The starting design is a 94-residue minibinder set against a DUF469 domain-containing protein from Burkholderiales.

Target sequence: MSKQRSRRQRKKLHIGEFKELGFLFEATLKPGADENALIEAFLVEAIDANELGFGGWATGGAVEKFGRGSMTEEQRQTVLNWLVARPEITTLSATGLIDMWYSTSAGEHFAAIKPA

Starting design: MIKEEVKEYFKEFSKILYELIKEENLKVDVDLDIKKEKDGKRDVVEIYISYIKNGELKTRKPSMTYNPKRKRIGPNPEKNARLALDELKKELSQ

Backbone model:
Amino acid sequence: MSKQRSRRQRKKLHIGEFKELGFLFEATLKPGADENALIEAFLVEAIDANELGFGGWATGGAVEKFGRGSMTEEQRQTVLNWLVARPEITTLSATGLIDMWYSTSAGEHFAAIKPA
Amino acid sequence: MIKEEVKEYFKEFSKILYELIKEENLKVDVDLDIKKEKDGKRDVVEIYISYIKNGELKTRKPSMTYNPKRKRIGPNPEKNARLALDELKKELSQ
Repeated sequence: MSKQRSRRQRKKLHIGEFKELGFLFEATLKPGADENALIEAFLVEAIDANELGFGGWATGGAVEKFGRGSMTEEQRQTVLNWLVARPEITTLSATGLIDMWYSTSAGEHFAAIKPA
Repeated sequence: MIKEEVKEYFKEFSKILYELIKEENLKVDVDLDIKKEKDGKRDVVEIYISYIKNGELKTRKPSMTYNPKRKRIGPNPEKNARLALDELKKELSQ
């Protein structure tokens, strides 16, 4: 039987009820797309506007809640809908909500959102 | 002052990116550097990826938020490094 962790330990380790969920996406851009303009708009209009955090490039990265806790599926859809609407993006794929602290590449299953 | 979790992230990212460049036989020498900056209400971490193309210095940097309470920087280093490799391949193929 594995040892049981206290609430304080679970909070410090970001496990159990303190798990923090976010998602990953990958995108391809049409040739000649202005990547700097795209990422700036994304950060302002999709990320900061929803009090989320991001790391990556216009071609993909990780989206998470800025601060403690998990982002919601509604927020994930909002971000993905923003990306789908961009004419610069030719394909888009994303994971579901996954553990931002402990997920591994084996558990990161990308599904097509905007097919070519 | 660069925090330890930022240094650990950079070390892992750099290790993986150099390994990927070697595995793909990519004909490029890259220099990696890291800076911590502030952007309004958030800490920001920037990794600078610099290389020479056609005699010209090129620099790419990911856009990354940093949450010091979570000790988390963007995607995990492996994913970020693979995205960086994809960017380099596109740049070098043109």

All structures and outcomes described here are computed predictions, and none has been measured.

The binder's third strand pairs with a target strand, S63 and T65 making backbone hydrogen bonds to target G56 and F54. Binder R42 forms a salt bridge with target D48, while binder P62, L83 and A84 gather around target W57. Each candidate is made from, and compared with, the best design so far, called the parent. Substitutions are always in the binder.

Problem: How does P62L, in the third strand, fare?

Solution: It is far superior by the score and becomes the parent. Leucine lies against target G56 and W57 just as proline does, but binder R60 gains contacts with target W57 and T59, and binder N76 with target W101. Proline restricts the backbone and lacks an amide hydrogen, so removing it probably allows a more regular strand.

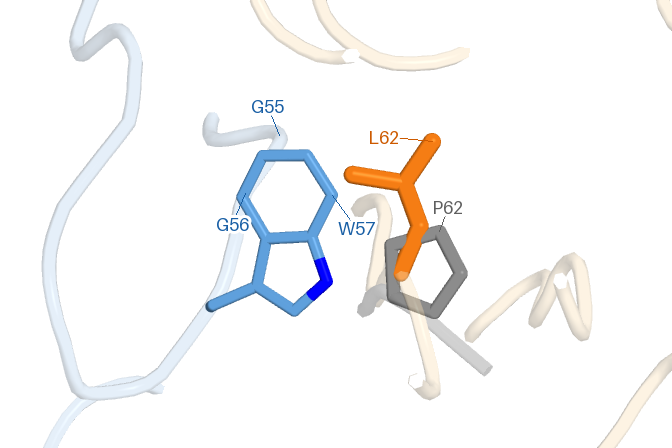
P62L beside target G56 and W57, with the old side chain gray, the new one orange and target residues blue. Each close-up shows one of several predicted models, with close polar atoms joined by dashes; the discussion ignores those that don't recur across predictions.

Problem: What does R72K do in the fourth strand?

Solution: The score is about level, and the parent stays. In the parent, arginine forms salt bridges with target E20 and E64. Lysine keeps only the latter, suggesting that the E20 bridge is dispensable.

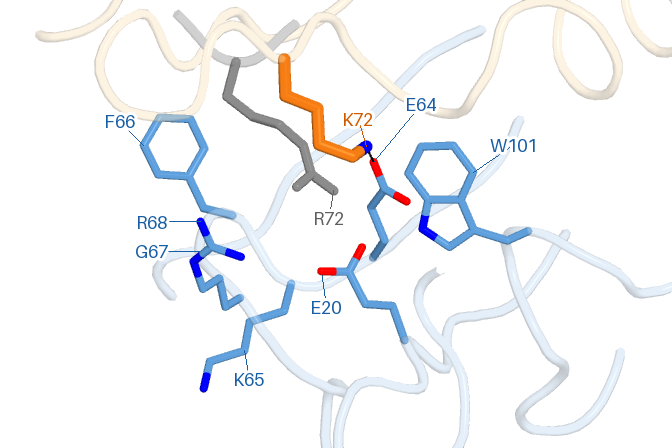
R72K near target E20 and E64.

Problem: What comes of M64V/R72K/P75G?

Solution: This candidate is far inferior by the score. Valine only grazes target G55, where methionine rests, and lysine trades both salt bridges for contact with target F66 and G67. Glycine gains a backbone hydrogen bond to target E64 but loses proline's packing against target G55 and A62. Since R72K alone is tolerated, the other substitutions or the combination are the likelier cause.

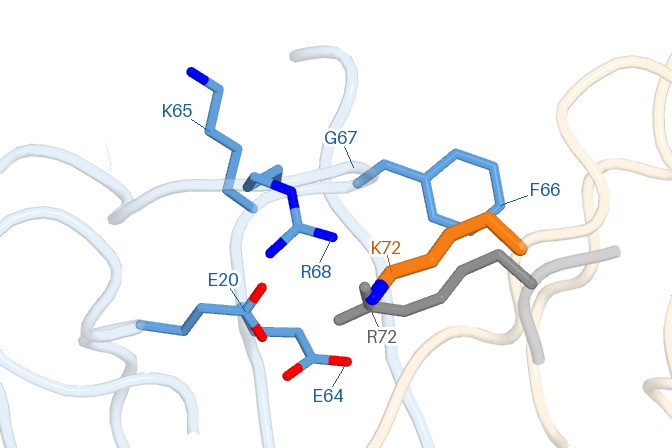
R72K with target E20, E64, F66 and G67.

Problem: How does the loop substitution N76Y compare?

Solution: By the score, it is inferior. Both side chains touch target W101, but tyrosine lacks asparagine's hydrogen bond to the backbone of target M100, which may explain the decline.

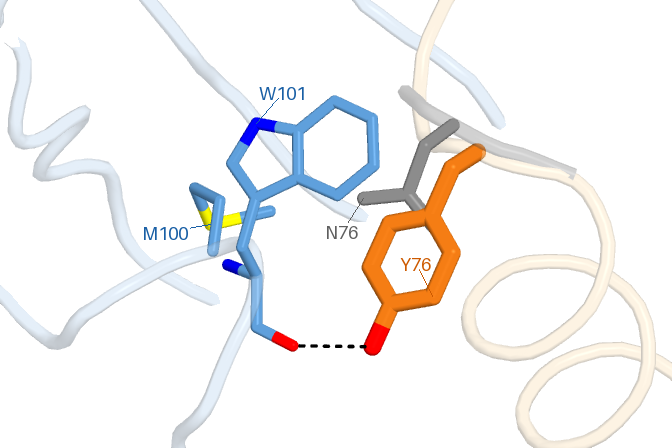
N76Y beside target M100 and W101.

Problem: Where does S63I/T65Y/K79V rank?

Solution: It ranks far inferior to the parent by the score. The strand pairing survives, and isoleucine adds contact with target I39. Tyrosine reaches target L43, I47 and D48 but gives up threonine's packing against target F54 and F66 and its extra hydrogen bond to the F54 backbone. In the second helix, valine loses lysine's salt bridge to target E108. No single substitution can be blamed.

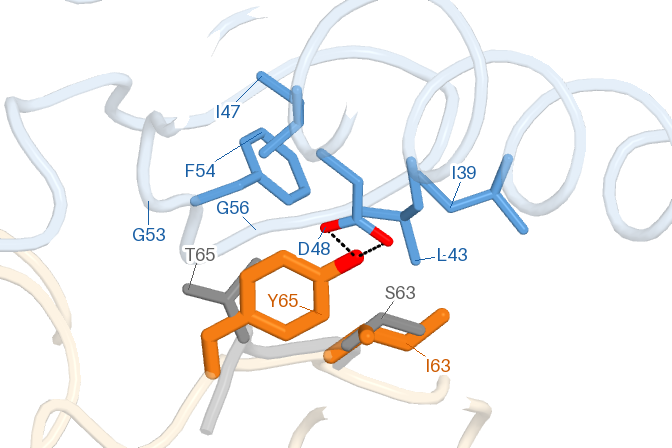
T65Y and S63I among target I39, L43, D48 and F54.

Problem: What is the effect of G74S in the fourth strand?

Solution: The result is superior by the score and is carried forward. Glycine scarcely meets the target, whereas serine fits against target G53, F54 and E64 and hydrogen-bonds to that glutamate. A small polar side chain seems to fill unused space.

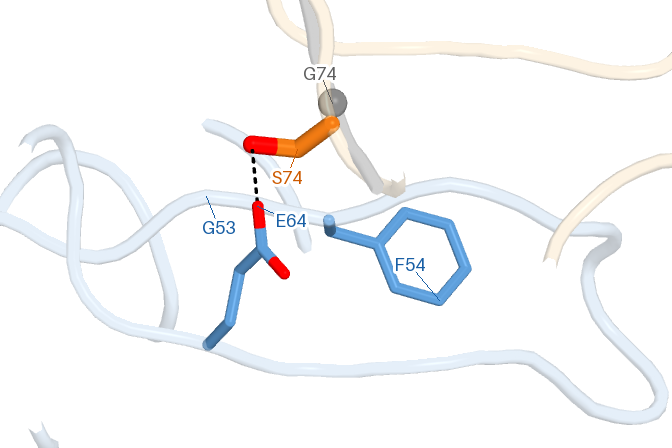
G74S with target G53, F54 and E64.

Problem: What happens with K61N in the third strand?

Solution: The candidate proves far inferior by the score. The backbone hydrogen bond to target W57 remains, but lysine's hydrogen bond to target N36 disappears, perhaps because asparagine is too short. Binder K38 also loses its salt bridge to target E40, and binder R60 its packing against target W57.

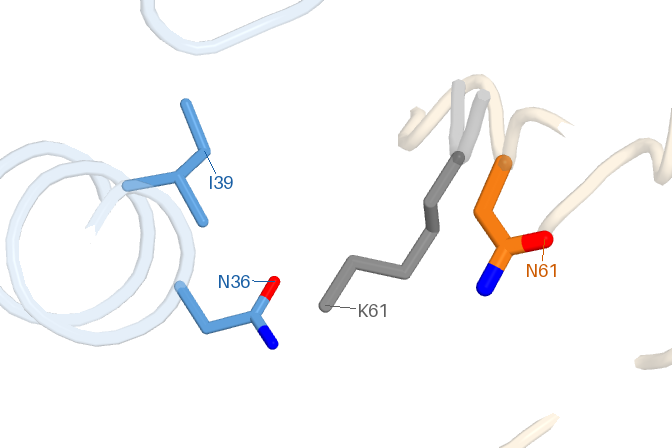
K61N near target N36 and I39.

Problem: How does D39I/V44I/K79L perform?

Solution: Superior by the score, it becomes the new parent. In the first strand, isoleucine meets target E40 where aspartate has no steady contact, and binder position 44 stays against target L43. Leucine gives up lysine's polar links to target S103 and E108 and only brushes the surface. Removing a negative charge near target E40 may help, but none of the three substitutions is tested alone.

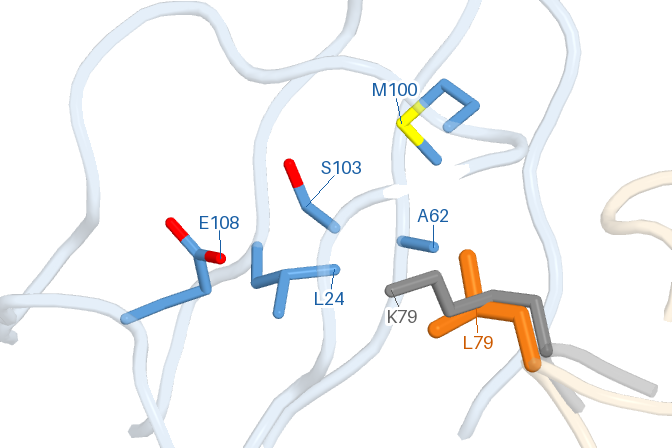
K79L among target L24, M100, S103 and E108.

Problem: What follows from I39T?

Solution: The score hardly moves, so isoleucine stays. Threonine touches target L43 instead of E40, suggesting that this position does not need a fully hydrophobic side chain.

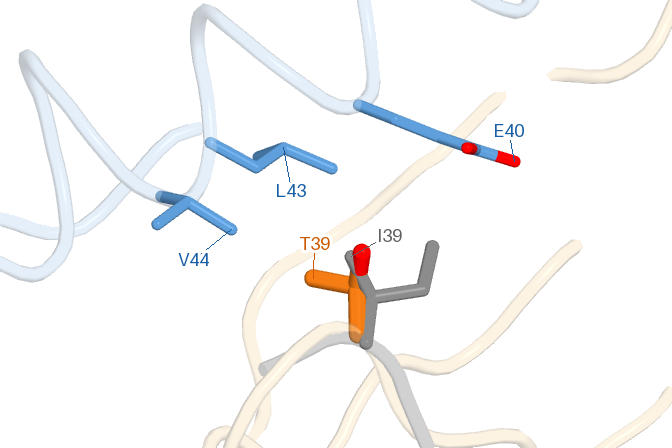
I39T beside target E40, L43 and V44.

Problem: How does L79F compare with the parent?

Solution: The two are about equal by the score, and leucine is kept. Phenylalanine sits more fully against target L24 and M100, but binder T65 loses contact with target F66 and binder E87 its hydrogen bond to target T59, possibly offsetting the gain.

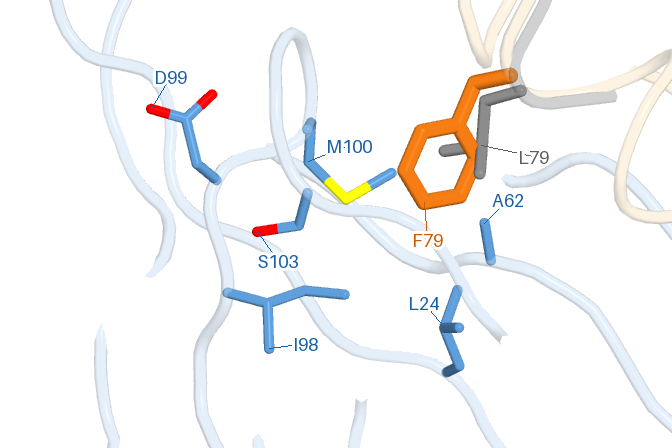
L79F near target L24, A62 and M100.

Problem: What does K41R do in its loop?

Solution: It leaves the score essentially unchanged and is not adopted. Arginine forms a salt bridge with target D48, which lysine hardly reaches. Binder R42 already pairs with that aspartate, so a second partner may add little.

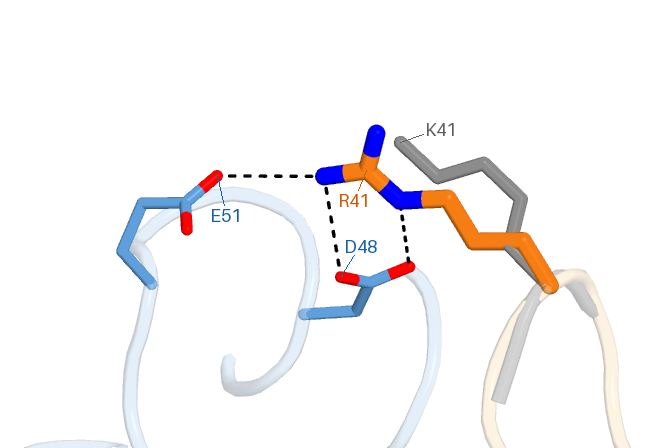
K41R near target D48 and E51.

Problem: Where does L62I stand?

Solution: It is on a par with the parent, which stays. Isoleucine covers target G56 and W57 as leucine does, while binder L83 replaces binder R60 against that tryptophan. This fits the idea that escaping proline matters more than the exact shape of its replacement.

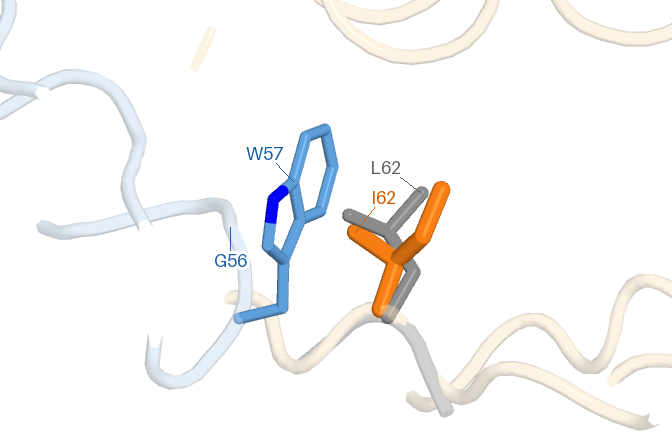
L62I beside target G56 and W57.

Problem: What comes of I49L in the second strand?

Solution: The score is much the same, and the parent is retained. Leucine makes fuller contact with target W57 than isoleucine, but binder A84 loses its own, so one contact may simply replace another.

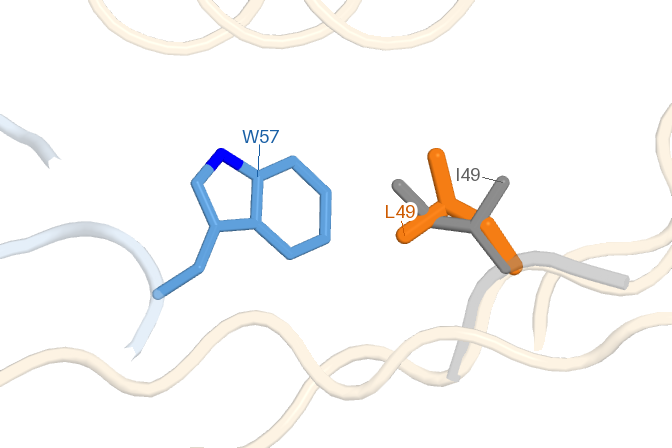
I49L next to target W57.

Problem: How does L79R fare?

Solution: Neither superior nor inferior by the score, it is not kept. In place of leucine's glancing contacts, arginine forms a salt bridge with target E108 and hydrogen bonds to the backbone of target D99, M100 and S103. Binder E87 loses its hydrogen bond to target T59, but the contacts do not readily explain the tie.

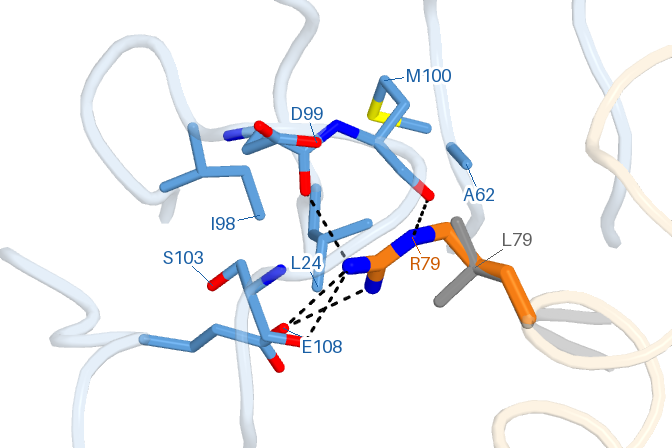
L79R among target D99, M100, S103 and E108.

Problem: What is the effect of I39L?

Solution: The candidate scores about even, leaving the parent in place. Leucine extends the contact from target E40 to L43 and V44. Meanwhile binder I44 leaves target L43, and binder T65 and N67 lose interactions with target F66, which may cancel the benefit.

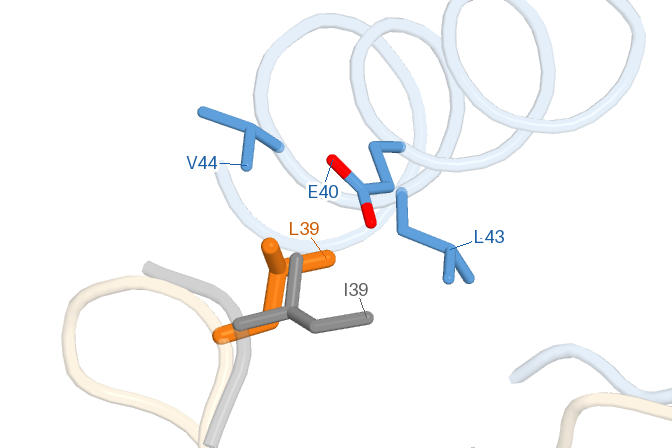
I39L along target E40, L43 and V44.

Problem: Where does R42P/T65R/Y66F rank?

Solution: By the score it is far inferior. Proline loses arginine's salt bridge to target D48 and hydrogen bond to the target L52 backbone, and may distort the second strand. Binder R65 picks up target D48 and keeps the strand pairing, but sheds threonine's packing and extra hydrogen bond. Phenylalanine loses tyrosine's faint contact with target F66. The three effects cannot be separated.

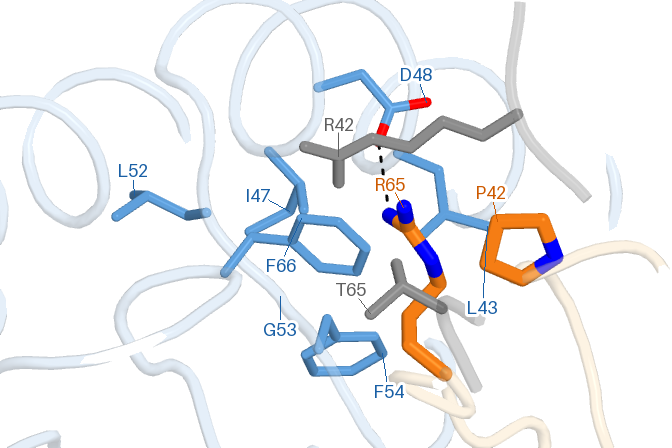
T65R and R42P with target D48, L52, F54 and F66.

The best design overall carries D39I/V44I/P62L/G74S/K79L. It is far superior to the start by the score, and its interface is predicted with confidence.

Final design: MIKEEVKEYFKEFSKILYELIKEENLKVDVDLDIKKEKIGKRDIVEIYISYIKNGELKTRKLSMTYNPKRKRISPNPELNARLALDELKKELSQ

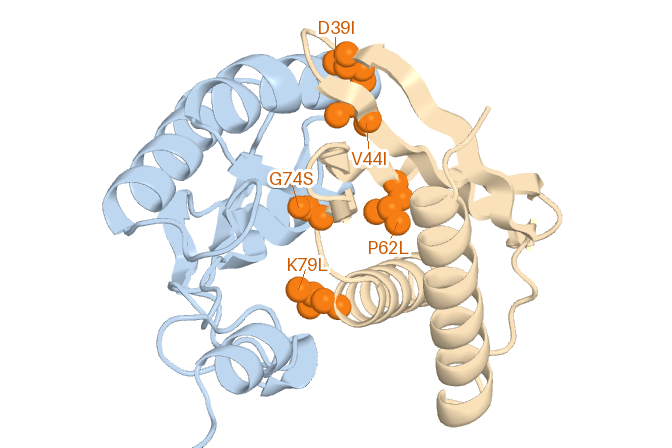
The final complex, with the target pale blue, the binder pale orange and side chains that differ from the start as orange spheres.

Against this target, the predictions favor a binder strand paired with target F54 and G56, with leucine or isoleucine at binder position 62 against target W57. Around it they favor well-placed polar side chains on the binder: a small S74 for target E64, a long K61 for target N36, and N76 for the target M100 backbone. Binder R42, M64, T65 and P75 appear worth keeping, as does an uncharged residue at position 39, though that evidence comes from combined substitutions.

Binder positions 39, 41, 49, 72 and 79 tolerate some variation, and extra contacts there bring no clear predicted gain. The predictions disfavor proline in the pairing strand, swaps that sacrifice the hydrogen bonds at positions 61 and 76, and, less certainly, bulky replacements for binder T65.